Single-residue changes in a nanobody against an anti-sigma factor antagonist

A tyrosine in a loop was the only aromatic residue at the site examined here, a largely helical patch on an anti-sigma factor antagonist from Deferribacterales. All structures and binding outcomes were in silico predictions, not measurements.

Target: MWEYKNEGGITTVITPPKSINYDTLEDFRKLVRELAESGCVKAVINMNRTIYIDSSGLGTLVKAAADLRHSGGDLRLAAVSPGITDILRITSLHKVLKVYKDTESALKSYG

Starting nanobody: EVQLVESGGGLVQPGGSLRLSCVGSGRLNEILAIGWYRQAPGQEPEFLARIIVGGLLDYADSVKGRFTISRDLAKSTVYLQMDYLKPEDTAVYYCNALLGTGLSHAWGQGTQVTVSS

Backbone model:
Amino acid sequence: MWEYKNEGGITTVITPPKSINYDTLEDFRKLVRELAESGCVKAVINMNRTIYIDSSGLGTLVKAAADLRHSGGDLRLAAVSPGITDILRITSLHKVLKVYKDTESALKSYG
Amino acid sequence: EVQLVESGGGLVQPGGSLRLSCVGSGRLNEILAIGWYRQAPGQEPEFLARIIVGGLLDYADSVKGRFTISRDLAKSTVYLQMDYLKPEDTAVYYCNALLGTGLSHAWGQGTQVTVSS
């Protein structure tokens, strides 16, 4: 279950489930579309409880970041596990997705 | 299991073009990146181009502008269009997939490209 909380207007913290995979991604895509349409285009993905992500999940995060950037915002990652950090590095996705130590750091990066 | 089969190699004159194909089968949802390497005799494999999850493209500087990677998802096929070929492009070209499971690689058998006058 994808959870989210507005953090003072235009910034939203989104918390993914333990595993980001095909079964849960449609709810996330719908959320991103709603955020973009409402102007709440600055997102932080709090990955502190996420231990697994497959290719569908990674592709969806990249697409969401691009969509929010097109709307004048961004999608930034926080608290990414060492395993997922390795995946981002070997795929070079660390060059297109911004990663922060924790949600506080990621939120401060917007401002 | 992911299996990759290359085709499209051959003999071409300098300045010519070839299009390589790589057909994938098996557990394709495990693929994080798919693309091409080449290896000339006595040399280390050289990265050329890849498509990363999310549709992002990554090219080696040595082939940027001459080689174009693309894919047809309906056919589970990745292409390498090679233009303005030079004798130094002579090598065996390999399709390669980076897999999420164990961050391992699947390799095709290779297809020979020979550029000679």

Numbering runs sequentially along each chain, without an antibody scheme. The starting binder used all three complementarity-determining regions (CDRs), with Asn29 and Leu32 in CDR1, Arg50, Ile52, Val53 and Leu56 in CDR2, and Leu98 and Leu103 in CDR3. Each round made one change to the template, meaning the best design up to that point.

1. If tested, G100Q was expected to come out ahead of the template. Gly100 in CDR3 had made no lasting contact, whereas the glutamine lay against target Tyr52 and hydrogen-bonded to the backbone of target Ile53. Its amide, able to donate and accept hydrogen bonds, probably suited the exposed backbone of this loop. The change was carried forward.

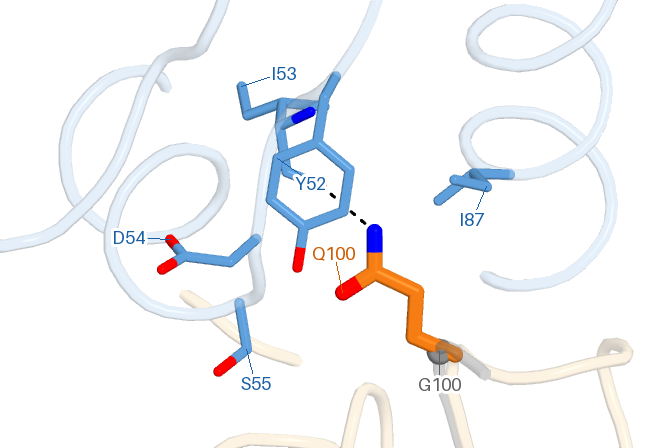
G100Q with target Tyr52, Ile53 and Asp54; in close-ups the old side chain is gray, the new one orange and the target's residues blue. Only one of the repeated predictions is pictured each time, with dashes for its possible hydrogen bonds; the discussion ignores those that don't recur across predictions.

2. The binder was altered by G54Y, and its predicted grip was greatly loosened. Gly54 in CDR2 had just grazed target Gly59 and Val62, and with tyrosine no reliable complex was modelled. The loop may have run too close to the target helix to admit a ring, or needed the backbone freedom of glycine. The template was kept.

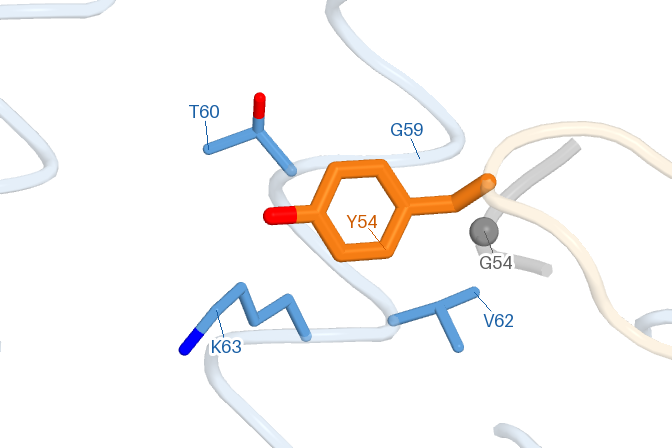
G54Y with target Gly59, Thr60, Val62 and Lys63.

3. In the L32Y variant, the computed bond with the target was weaker than in the template. Leu32 in CDR1 had rested on target Ser55, Ile87 and Thr91. Tyrosine kept these, reached Asp54 and Leu58, and hydrogen-bonded to the Ile53 backbone. Binder Val53 also gained contact with target Gly59, while binder Gln100 traded its bond to Ile53 for one to Tyr52. The larger ring may have displaced Gln100 from a better arrangement, and leucine was retained.

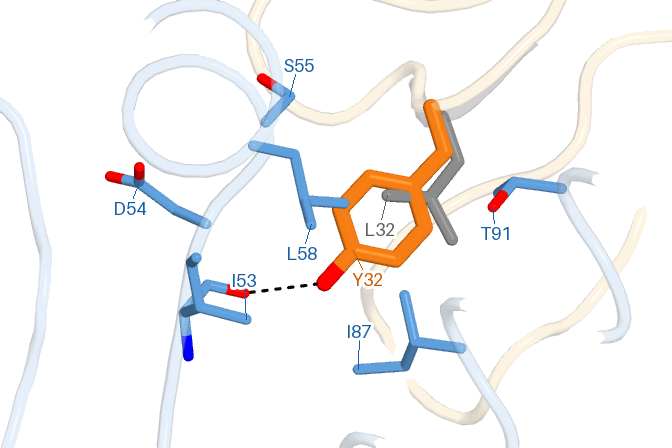
L32Y with target Ile53, Asp54, Ser55, Leu58, Ile87 and Thr91.

4. Under I52R, predicted binding was much worse. Ile52 in CDR2 had sat against target Thr91 and Leu93, and the arginine variant could not be placed with confidence. A long, charged side chain was probably costly to bury on this mostly nonpolar surface. The change was discarded.

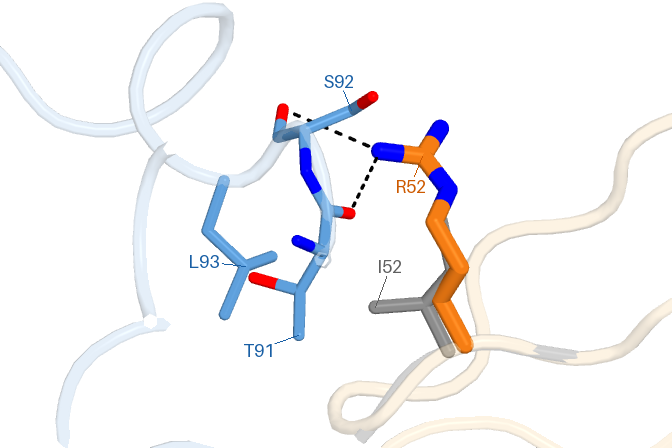
I52R with target Thr91, Ser92 and Leu93.

5. The L98F variant was built from the template and was predicted to be by far the weaker binder. Leu98 in CDR3 had leaned on target Ile90, but phenylalanine gave no dependable binding arrangement. Both residues are hydrophobic, so the rigid, wider ring was probably the wrong shape for the space. Leucine stayed.

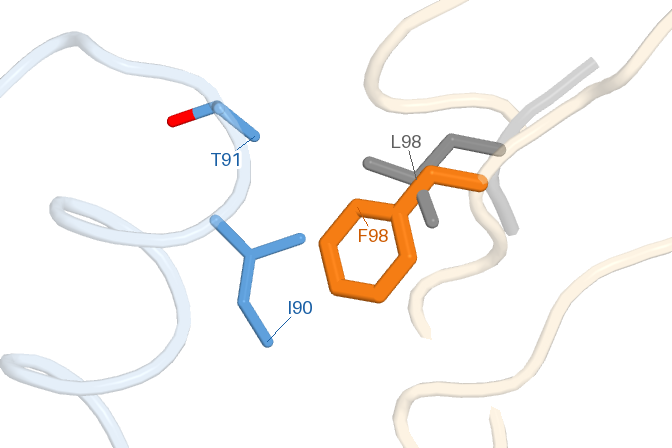
L98F with target Ile90 and Thr91.

6. With R50L applied, binding was expected to go down sharply. Arg50 in CDR2 had hydrogen-bonded to target Ser92 and to the backbone of Ile90, where a helix gives way to a loop. Leucine can form neither bond, which may explain why no convincing complex emerged. Arginine was retained.

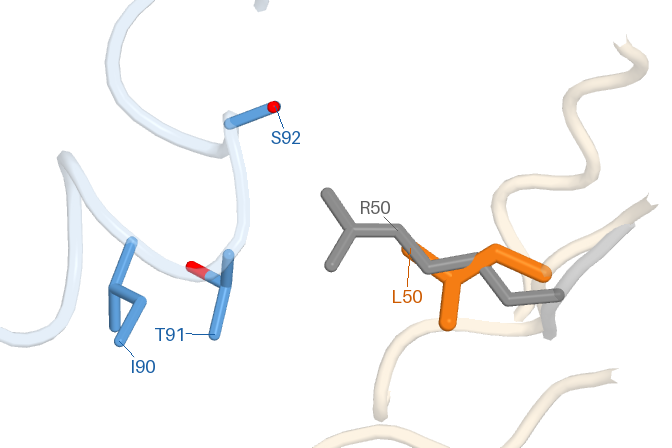
R50L, laid onto the earlier design's pose, with target Ile90, Thr91 and Ser92.

7. If tested, L56I was expected to come out about level with the template. At this CDR2 position, isoleucine touched target Val62 and Val96 just as leucine had. The two valines apparently accepted either branching pattern in a hydrophobic side chain of this size. The template was unchanged.

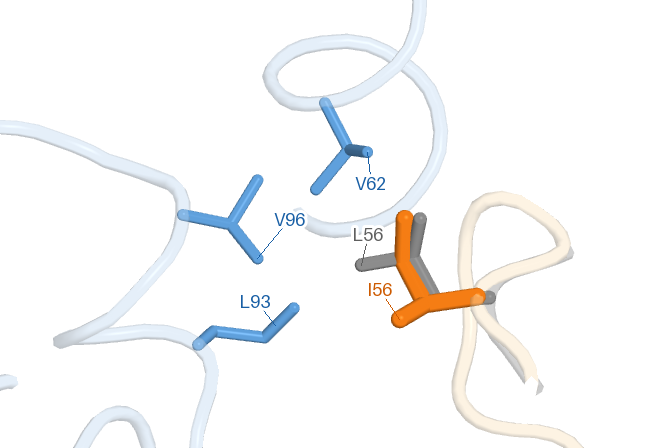
L56I with target Val62, Leu93 and Val96.

8. The binder was altered by G54W, which loosened its modelled grip severely. Where glycine had brushed target Gly59 and Val62, tryptophan left the binder without a credible placement. This echoed the tyrosine result and again suggested little room beside the helix. Glycine stayed.

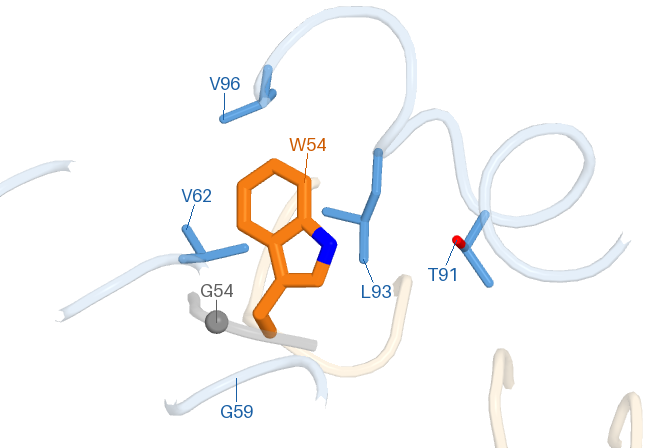
G54W with target Gly59, Val62, Thr91, Leu93 and Val96.

9. In the L98P variant, the predicted bond with the target was far weaker than in the template, and no trustworthy complex was obtained. Proline lacks the reach that had brought leucine to target Ile90, and it may also have distorted the base of CDR3. Together with phenylalanine, it suggested a need for leucine's particular shape. The change was dropped.

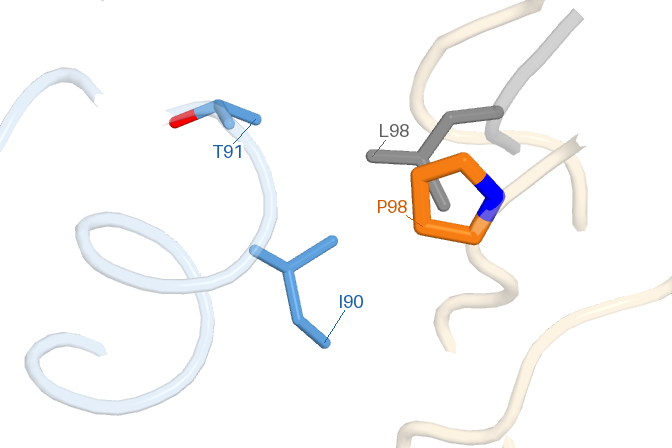
L98P with target Ile90 and Thr91.

10. Under D58E, computed binding was better. Asp58 in CDR2 had held no consistent contact, whereas glutamate hydrogen-bonded to target Ser92 and formed a salt bridge with target Lys95. The charge was the same, so the extra methylene probably helped by bringing the carboxylate within range. This variant became the template.

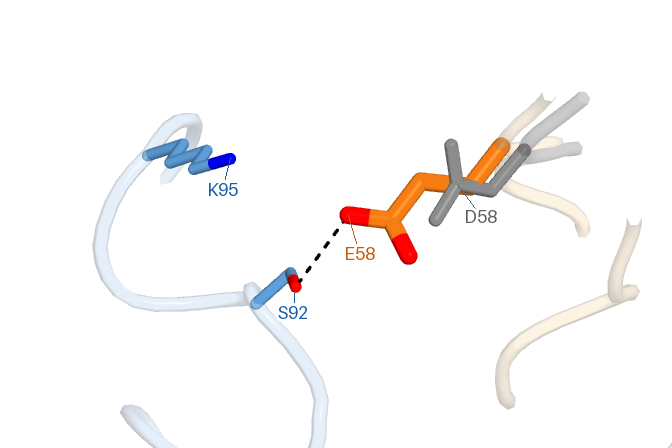
D58E with target Ser92 and Lys95.

11. The L98P variant was built again, from the template that now held Glu58, and was predicted to be much the weaker binder. The leucine contact with target Ile90 once more gave way to an uncertain placement. The added CDR2 contacts evidently did not compensate, and Leu98 was kept.

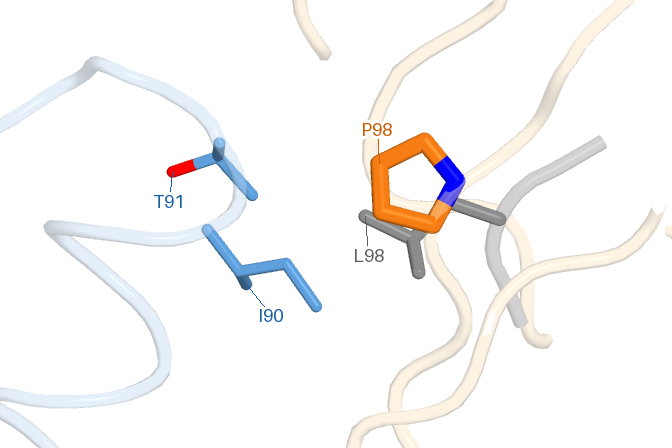
L98P with target Ile90 and Thr91.

12. With V53P applied, binding was expected to go up substantially. Val53 in CDR2 had touched target Ser55 and Leu58, whereas proline nestled against Leu58, Thr91 and Leu93. Its ring may have filled this largely nonpolar patch better while stiffening the loop. The gain came even though binder Asn29 lost a backbone hydrogen bond to target Ser55, Glu58 lost its salt bridge with Lys95, and Gln100 lost a contact it had by then with Asp54. The change was carried forward.

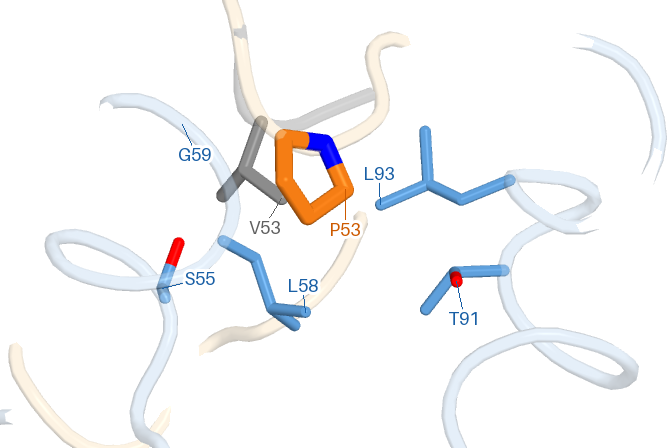
V53P with target Ser55, Leu58, Gly59, Thr91 and Leu93.

13. If tested on this newer template, L32Y was expected to come out behind it. Tyrosine again added target Asp54, Leu58 and a hydrogen bond to the Ile53 backbone to the contacts of leucine. Binder Gln100 again gave up Ile53, bonding to Tyr52 and touching Asp54 instead. The repeat supported the inference that the two side chains competed for one stretch of target backbone. Leucine stayed.

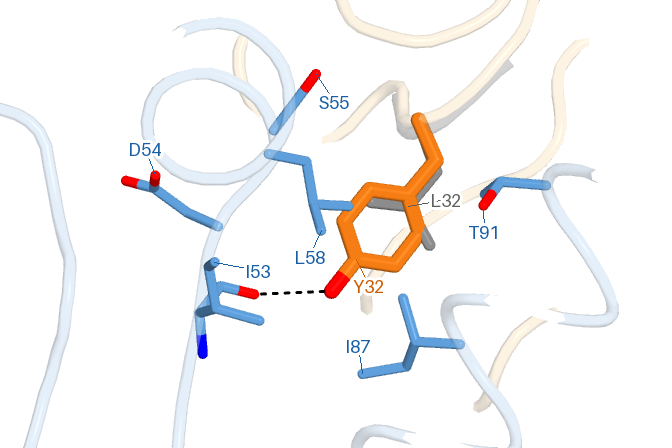
L32Y with target Ile53, Asp54, Ser55, Leu58, Ile87 and Thr91.

14. The binder was altered by G55I, and its predicted grip was greatly loosened. Gly55 in CDR2 had no persistent target contact, yet the isoleucine variant found no reliable placement. Lost contacts therefore could not explain the result, although the turn may have required backbone angles that a β-branched residue resists. The template was kept.

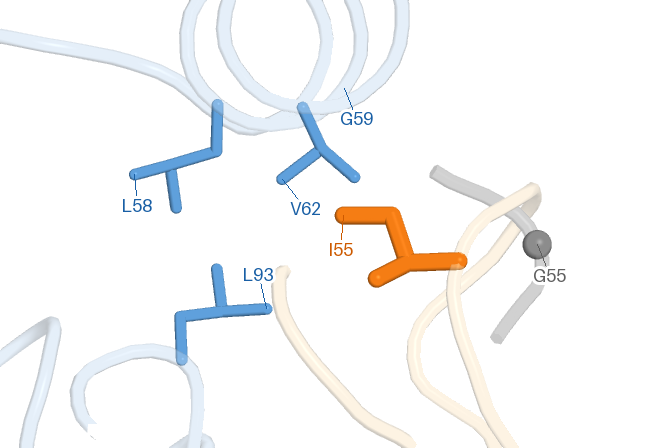
G55I with target Leu58, Gly59, Val62 and Leu93.

15. In the G54M variant, the computed bond with the target was far weaker than in the template. Methionine, although flexible and unbranched, gave no convincing complex where glycine had skimmed target Gly59 and Val62. The difficulty thus went beyond aromatic rings, consistent with either tight space or a backbone need for glycine. The change was discarded.

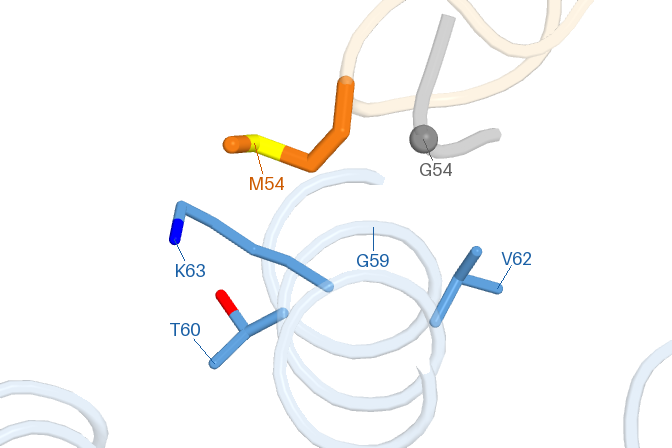
G54M with target Gly59, Thr60, Val62 and Lys63.

16. Under L56M, predicted binding was worse. Methionine kept the contact with target Val96 but lost Val62, and binder Ile52 came away from target Leu93. Since isoleucine had matched leucine here, a compact, branched side chain probably spanned the two valines better than a linear one. Leucine was retained.

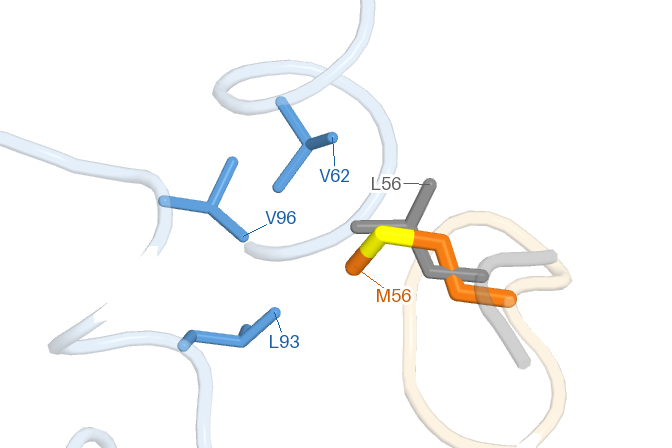
L56M with target Val62, Leu93 and Val96.

17. The I31T variant was built from the template and was predicted to be neither appreciably stronger nor weaker. At this CDR1 position, both isoleucine and threonine made only glancing contact with target Ser55. Side-chain polarity probably mattered little so far out on the rim. The template was unchanged.

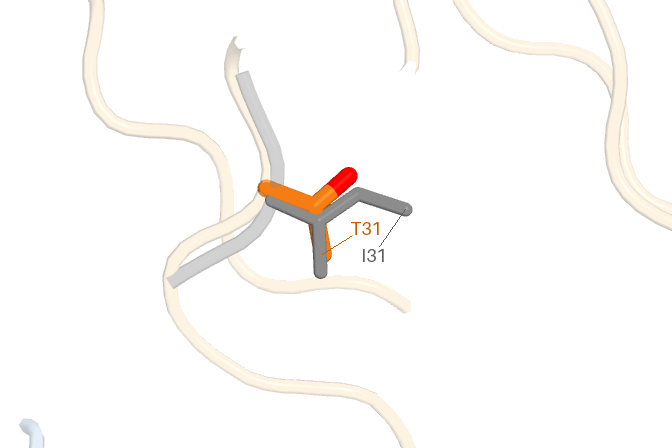
I31T, with no target residue close enough to be drawn.

The best design overall was that of round 12, carrying G100Q, D58E and V53P. Its interface was modelled with confidence, and it was predicted to bind far better than the starting nanobody.

Final design: EVQLVESGGGLVQPGGSLRLSCVGSGRLNEILAIGWYRQAPGQEPEFLARIIPGGLLEYADSVKGRFTISRDLAKSTVYLQMDYLKPEDTAVYYCNALLQTGLSHAWGQGTQVTVSS

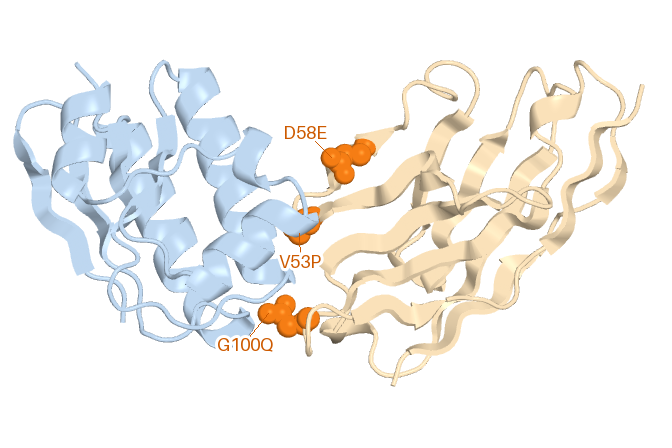
The whole final complex, with the target pale blue, the binder pale orange and the side chains that differ from the start as orange spheres.

Against this target, the predictions favored compact hydrophobic side chains at the center of the interface. Binder Pro53 and Ile52 covered target Thr91 and Leu93, with the proline also reaching Leu58. Leucine or isoleucine at binder position 56 spanned target Val62 and Val96, and binder Leu32 met Ser55, Ile87 and Thr91. Target Ile90 was covered by binder Leu98 and by Leu103, which was never varied.

Around this center, the predictions favored long polar side chains. Binder Arg50 bonded to the target's Ile90 backbone and Ser92, Glu58 to Ser92, and Gln100 to the Ile53 backbone. They disfavored large residues in place of binder Gly54, isoleucine in place of Gly55, arginine at 52, leucine at 50, methionine at 56, phenylalanine or proline at 98, and tyrosine at 32, even though that tyrosine touched more of the target.